The target is a DUF4258 domain-containing protein from an Actinomycetota bacterium, and the sequence used here may be a single domain of it. The binder is a nanobody (VHH) of 115 residues, numbered sequentially along its chain.

Target sequence: MPPRPLLFTNHALQRMNERGVTPEDVVSAMRRPAGDPRPGSAGNHVVVGYASGGRLLRVVFASDGESVVTVIWVSS

Starting nanobody: EVQLVESGGGLVQAGESLRLSCAASGSTSSISEMGWYRQPPGKQREGVAAIYSGGSTEYAESVKGRFAISKANAKNTVYLQMNSLRPEDTAVYYCKVFVGDVFYWGQGTQVTVSS

Structure prediction before any mutation:
Amino acid sequence: MPPRPLLFTNHALQRMNERGVTPEDVVSAMRRPAGDPRPGSAGNHVVVGYASGGRLLRVVFASDGESVVTVIWVSS
Amino acid sequence: EVQLVESGGGLVQAGESLRLSCAASGSTSSISEMGWYRQPPGKQREGVAAIYSGGSTEYAESVKGRFAISKANAKNTVYLQMNSLRPEDTAVYYCKVFVGDVFYWGQGTQVTVSS
């Protein structure tokens, strides 16, 4: 199967802009998980990991497993 | 640059068990997530289980207590142990990994659970 890109919904992009989160922060969190991810309701997937600057970022995926639907700084 | 091969699917009766395997090859040293998704007949794909490079795991609520994800790092292989199977677990099961900034998916393996 060909590789599939990490996707961002329009809602995710809006939240990223509002909260100062870059796509690089999301990729960094995916590469460096913090070891306590929480599953989302109804099959959604949550990753908590270290963003580029070392802050913890919560990344919420849609059920398709490829689309980021929102991001939240865990501690600011 | 990562290839994934699933195996272990089949036809079983309700209450029985199956173990799925997914062998990853290629540029596997940077895999940070391995997981299982499934697509039931006529439905959208849904998450089943994930295991992260740090060893933590996560499960869909519908499979908690029945399914267990594990990995053998030396073999670049992730497993899904499926116990107490139900007809609603019938689906094509897909392996997924995150490498660098992209996802790779396997071709899928059919699991059919008859009553």
């Amino acid at each position: 199967m060909p590789p599939r890109p990490l996707l961002f919904t329009n809602h995710a992009l809006q939240r990223m802009n509002e909260r100062g989160v870059t796509p690089e922060d999301v990729v960094s969190a995916m590469r460096r998980p913090a070891g306590d991810p929480r599953p989302g309701s109804a099959g959604n997937h949550v990753v908590v990991g270290y963003a580029s600057g070392g802050r913890l970022l919560r990344v919420v995926f849609a059920s398709d497993g490829e689309s980021v639907v929102t991001v939240i700084w865990v501690s600011s | 640059e990562v290839q994934l091969v699933e195996s272990g699917g089949g036809l079983v009766q309700a209450g029985e068990s199956l173990r799925l395997s997914c062998a990853a090859s290629g540029s596997t040293s940077s895999i940070s997530e391995m997981g299982w998704y499934r697509q039931p007949p006529g439905k959208q794909r849904e998450g089943v289980a994930a295991i992260y490079s740090g060893g933590s795991t996560e499960y869909a609520e519908s499979v908690k207590g029945r399914f267990a994800i594990s990995k053998a790092n030396a073999k670049n292989t992730v497993y899904l142990q499926m116990n107490s199977l139900r007809p609603e677990d019938t689906a094509v099961y897909y392996c997924k990994v995150f490498v660098g900034d992209v996802f790779y998916w396997g071709q899928g393996t059919q699991v059919t659970v008859s009553s």

The site takes in the target's N-terminal loop (M1 to L6), helical residues V27, M30 and R31, the loop from P33 to G40, strand residues H45, V47 and F61, and the loop from S63 to E66. The starting nanobody, which is the first lead, meets it with all three CDRs and several framework residues. All structures and outcomes are computed, with each change judged from a predicted complex, and none is measured.

## Design 1: V102N

The V102N variant is predicted to bind the target less tightly than the current lead. In CDR3, V102 rests against the target's P3 and R4, whereas the variant cannot be placed with confidence. A short, polar amide may be a poor partner for the proline ring and the hydrocarbon stem of the arginine.

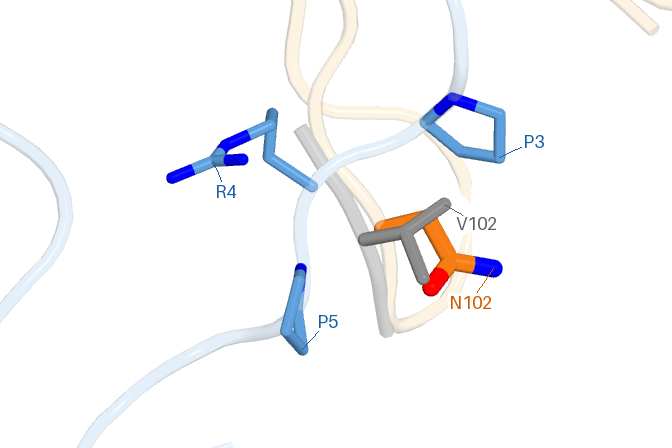
V102N overlaid on the earlier pose near target P3, R4 and P5, with the old side chain gray, the new one orange and target residues blue. Only one of the repeated predictions is pictured each time, with dashes for its possible hydrogen bonds; the text counts only contacts that most of the models share.

## Design 2: S56G+V102K

Versus the current lead, S56G+V102K is predicted to be the stronger binder. CDR2 residue 56 gives up its contact with target G35, while K102 keeps valine's contacts with target P3 and R4. Lysine's long hydrocarbon stem may supply packing that asparagine cannot, although neither replacement can be credited separately. Both are carried forward.

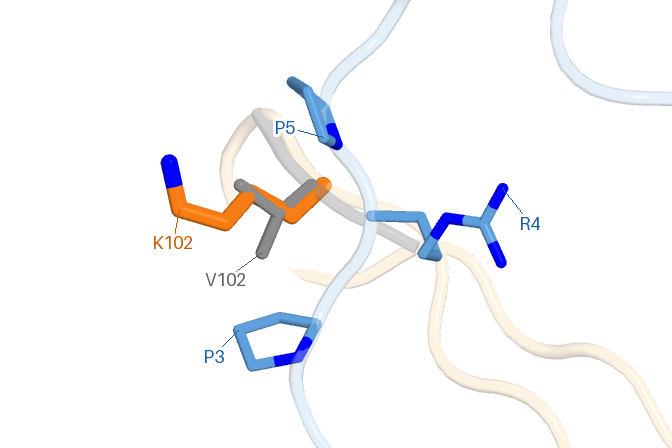
V102K beside target P3, R4 and P5.

## Design 3: E58G

The E58G variant's predicted affinity sinks far below that of the current lead. E58, in CDR2, only grazes target R38, H45 and V46, yet without it no reliable pose emerges. Such light contacts do not explain the loss, but glycine may make this stretch of the nanobody too flexible.

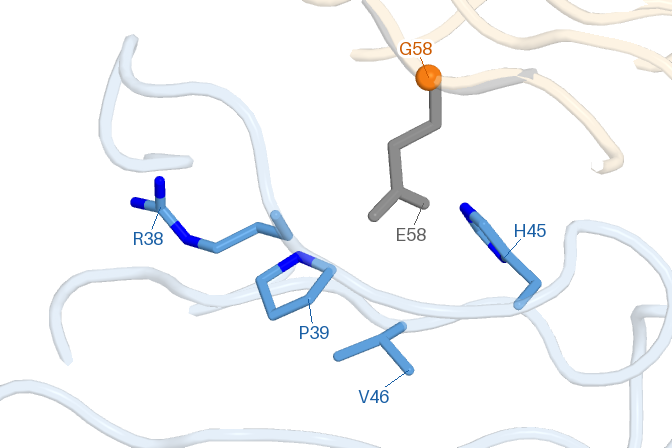
E58G overlaid on the earlier pose near target R38, P39, H45 and V46.

## Design 4: G54N

Computed affinity following G54N turns out lower than the current lead's. G54 in CDR2 has no lasting contact with the target, and the variant's placement is uncertain. Glycine can adopt backbone angles that strain other residues, so the cost may lie in the shape of the loop.

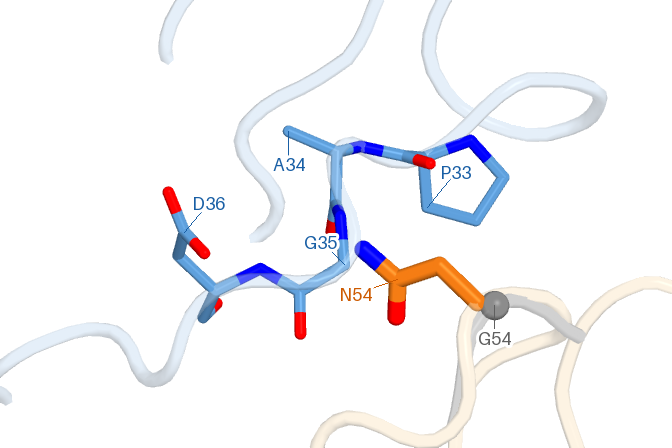
G54N overlaid on the earlier pose near target P33 to D36.

## Design 5: S32G+E33A

The complex with the S32G+E33A variant is modelled as far weaker than that of the current lead. In CDR1, S32 hydrogen-bonds to the backbone of target M30 and lies against target R31, while E33 hydrogen-bonds to target H45. The replacements remove both polar side chains and offer little packing in return, which may be why no convincing complex forms. Their separate costs are unknown.

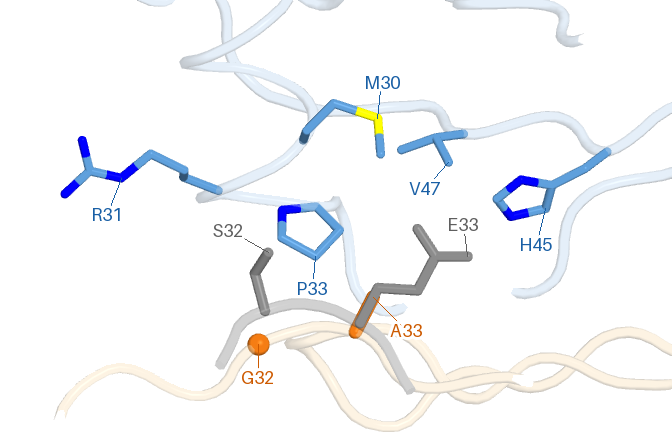
S32G+E33A overlaid on the earlier pose near target M30, R31, P33, H45 and V47.

## Design 6: F103H

Against the current lead, F103H is expected to be a much weaker binder. F103 in CDR3 forms a backbone-to-backbone hydrogen bond with target R4 and sets its ring among target L6, M30, F61 and E66. The histidine variant has no dependable pose. Its smaller, more polar ring probably suits this largely hydrophobic patch poorly.

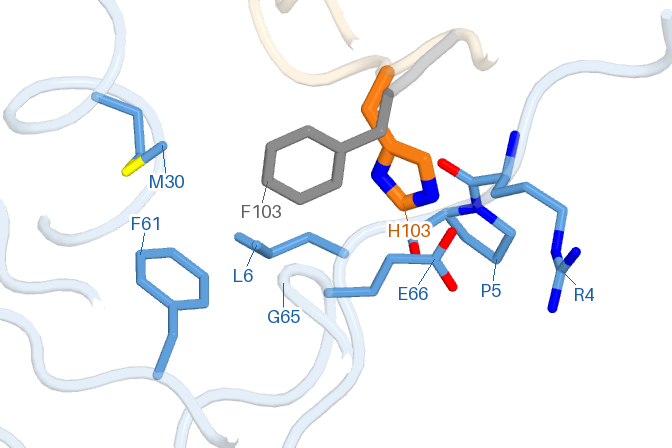
F103H overlaid on the earlier pose near target R4, L6, M30, F61 and E66.

## Design 7: G55S

The G55S variant's modelled affinity falls well below the current lead's. Like its neighbor G54, G55 makes no persistent target contact, so the contacts cannot explain why the variant fails to settle on the site. The CDR2 turn may need a glycine here.

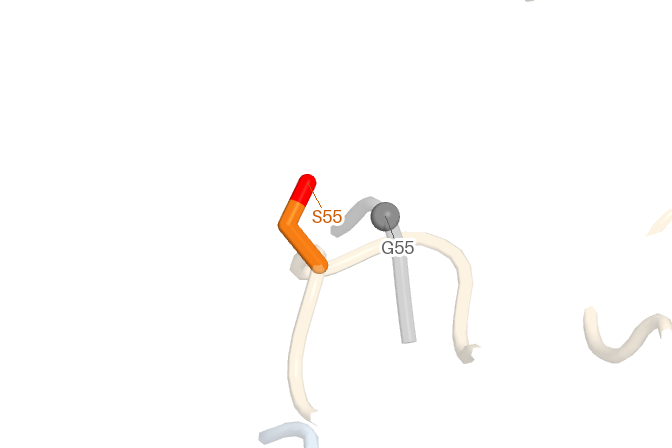
G55S, with no target residue close enough to be drawn.

## Design 8: G100T

Predicted affinity after G100T is much lower than the current lead's. G100, in CDR3, lies in light contact with target V27 and R31, and the variant's position is unresolved. A branched side chain could crowd the target's helix or distort the nanobody's loop.

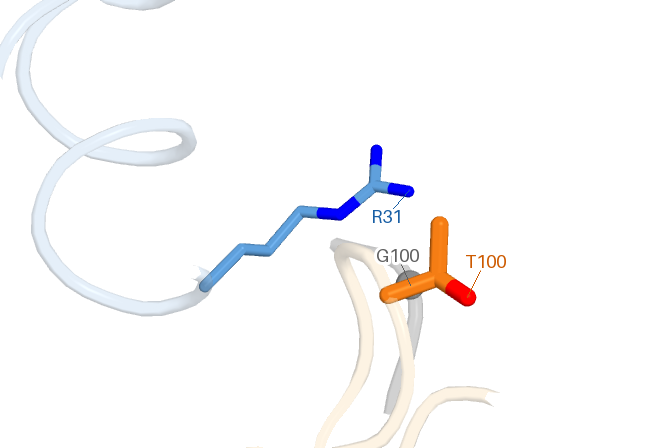
G100T overlaid on the earlier pose near target R31.

## Design 9: Y52R+S53D

The Y52R+S53D variant is predicted to bind far less tightly than the current lead. In CDR2, Y52 lies against target P33 and V47 and hydrogen-bonds to the backbone of target V46, while S53 just brushes target P33. No trustworthy pose is found for the variant. Two charges beside this nonpolar surface are plausibly costly, though either replacement could dominate.

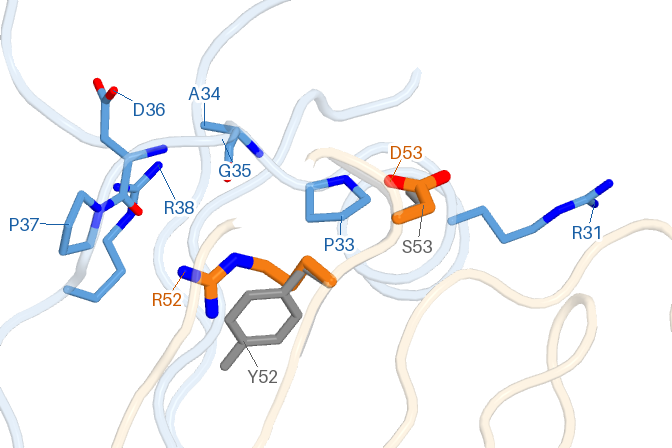
Y52R+S53D overlaid on the earlier pose near target R31 and P33 to R38.

## Design 10: Y59N+F98L

Versus the current lead, Y59N+F98L is modelled as much the weaker binder. Y59 in CDR2 only skims target G40 and A42, whereas F98 in CDR3 leans on target M30. The variant cannot be positioned reliably. Leucine may lose the favorable fit of an aromatic ring against methionine, but Y59N could also contribute.

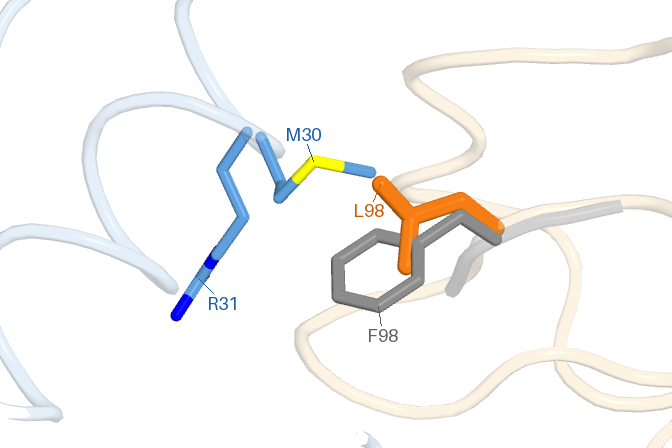
F98L overlaid on the earlier pose near target M30 and R31.

## Design 11: G55Y+F98L

The G55Y+F98L variant's computed affinity drops far below the current lead's. It removes both the CDR2 glycine, which has no stable contact, and the CDR3 ring against target M30, leaving the pose uncertain. Because even serine at position 55 is costly, this design cannot establish the effect of F98L.

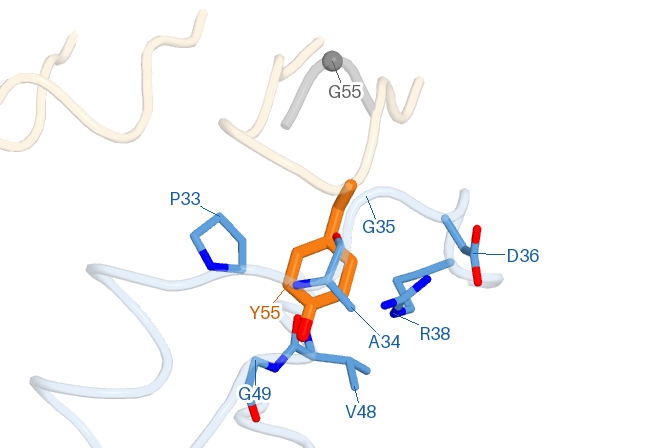
G55Y overlaid on the earlier pose near target P33 to D36, R38, V48 and G49.

## Design 12: Y52M+G54Y

Expected affinity following Y52M+G54Y turns out far lower than the current lead's. Methionine cannot reproduce Y52's hydrogen bond to target V46, and tyrosine adds bulk at a glycine with no regular target contact. No clear binding mode remains. Since G54N is also unfavorable, losing the glycine may account for much of this result.

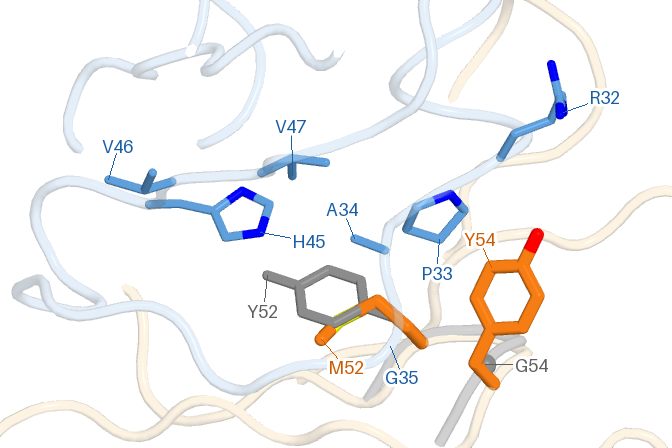
Y52M+G54Y overlaid on the earlier pose near target R32 to G35 and H45 to V47.

## Design 13: E33I+V99S

The complex with the E33I+V99S variant is predicted to be tighter than that of the current lead. CDR1 residue 33 trades its hydrogen bond to target H45 for packing against target M30 and V47, and the nanobody's Y52 loses contact with that valine. CDR3 residue 99 makes no sustained contact in either form. Isoleucine seems to fill a hydrophobic space that alanine would leave open, although V99S may help indirectly. Both replacements join the lead.

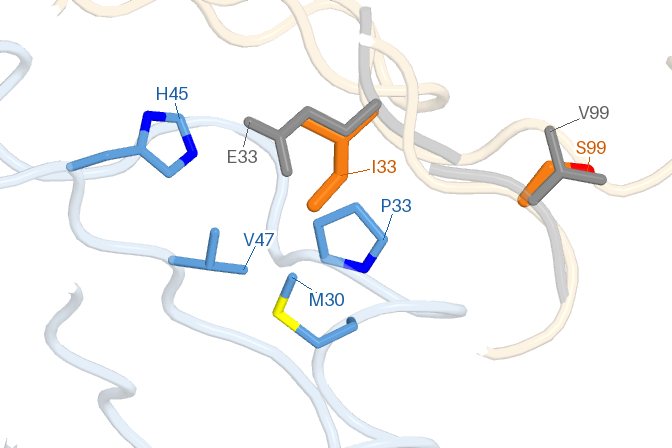
E33I+V99S, shown with target M30, P33, H45 and V47.

## Design 14: E58F+F103Y

Compared with the current lead, E58F+F103Y is predicted to be about as good a binder. F58 replaces glutamate's glancing contacts with packing on target H45. Y103 keeps the backbone bond to target R4 and the contact with L6. It loses target M30 and F61 but packs against R4 and E66, hydrogen-bonding to the latter's backbone and side chain.

Elsewhere, the nanobody's G47 gains a backbone bond with target S63, and its A50 meets target H45. Gains and losses may cancel, and neither replacement is kept.

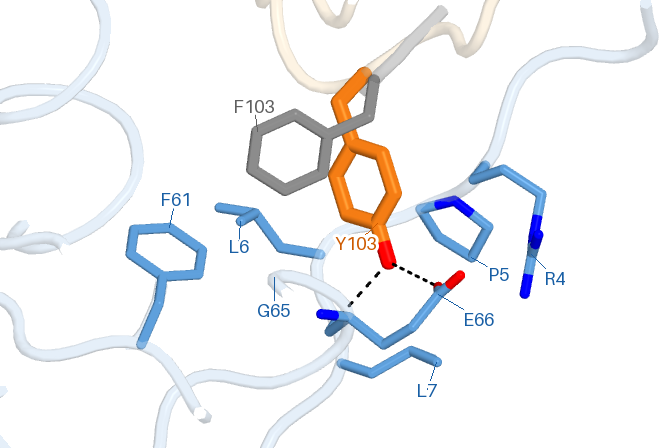
F103Y among target R4 to L7, F61, G65 and E66.

## Design 15: S32N

The S32N variant's predicted affinity slips below the current lead's. Serine bonds to the backbone of target M30 and touches R31, whereas asparagine bonds to the backbone of target R31 and touches R31 and P33. The nanobody's F98 gains contact with target R31 and its W105 bonds to target E66, but its K102 loses target R4. The longer side chain may shift the nanobody into a poorer fit despite these new contacts.

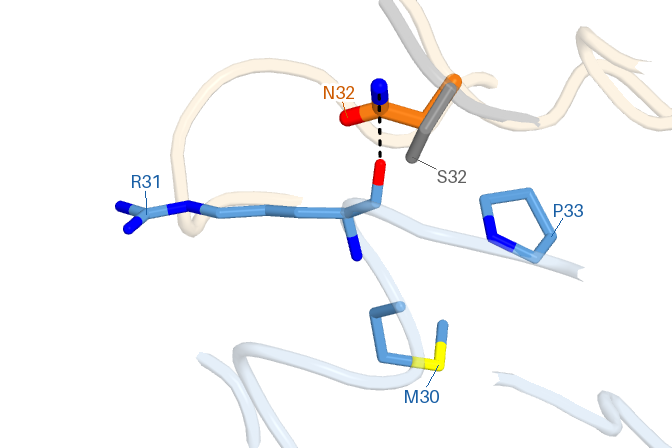
S32N beside target M30, R31 and P33.

## Design 16: F98E+F103D

Modelled affinity after F98E+F103D is far lower than the current lead's. Both CDR3 rings touch target M30, and F103 also reaches target L6 and F61. With carboxylates in their place, no credible pose is found. Burying negative charge on this hydrophobic patch, close to target E66, is probably unfavorable.

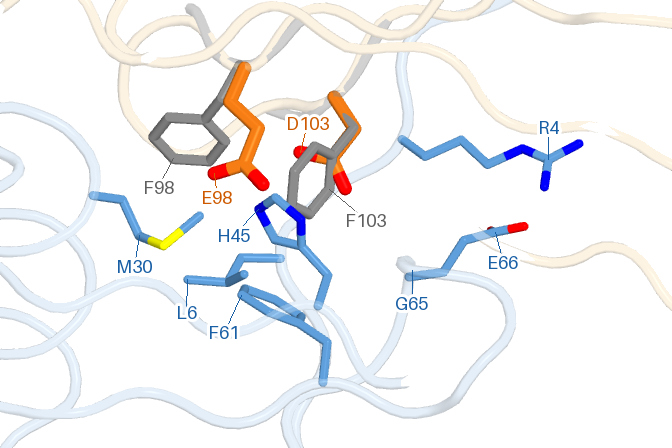
F98E+F103D overlaid on the earlier pose near target R4, L6, M30, F61 and E66.

## Design 17: Y52I

The Y52I variant is predicted to bind more tightly than the current lead. Tyrosine contacts target P33 and P37 and bonds to the backbone of target V46. Isoleucine gives up that bond and sits against target P33 and A34, while the nanobody's I33 also gains contact with P33. The two isoleucines appear to enclose the proline, suggesting that compact packing matters more here than the hydrogen bond. The replacement is kept.

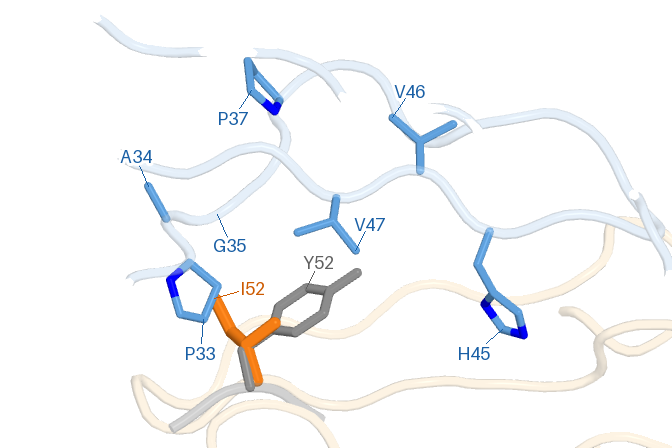
Y52I among target P33 to G35, P37 and H45 to V47.

## What the target asks of a binder

The best design overall carries E33I+Y52I+S56G+V99S+V102K. Its predicted binding is far stronger than the starting nanobody's, although confidence in the modelled interface is only moderate.

Final nanobody: EVQLVESGGGLVQAGESLRLSCAASGSTSSISIMGWYRQPPGKQREGVAAIISGGGTEYAESVKGRFAISKANAKNTVYLQMNSLRPEDTAVYYCKVFSGDKFYWGQGTQVTVSS

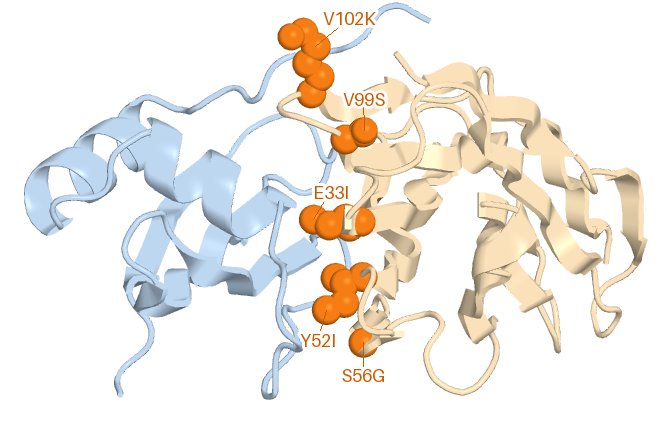
The final complex, with the target pale blue, the binder pale orange and side chains that differ from the start as orange spheres.

The predictions favor hydrophobic cover for target L6, M30, P33, V47 and F61. In the binder, this means isoleucine at 33 and 52 and a six-membered aromatic ring at 103. Phenylalanine at 98 is also worth keeping, though it is never replaced alone. Serine suits binder position 32, where it bonds to the backbone of target M30, and a side chain with a hydrocarbon portion suits 102, against target P3 and R4.

Around this core, the final model has hydrogen bonds from binder F103 to target R4, binder G100 to target R31, binder K96 to target G65 and binder G47 to target S63. The framework's R45 bonds to target D64 and forms a salt bridge with target E66.

The predictions disfavor charged pairs at binder positions 52 and 53 or 98 and 103, histidine at 103, and asparagine at 32 or 102. They also favor keeping a side chain at 58 and preserving the glycines at 54, 55 and 100, which seem to matter for loop shape or clearance.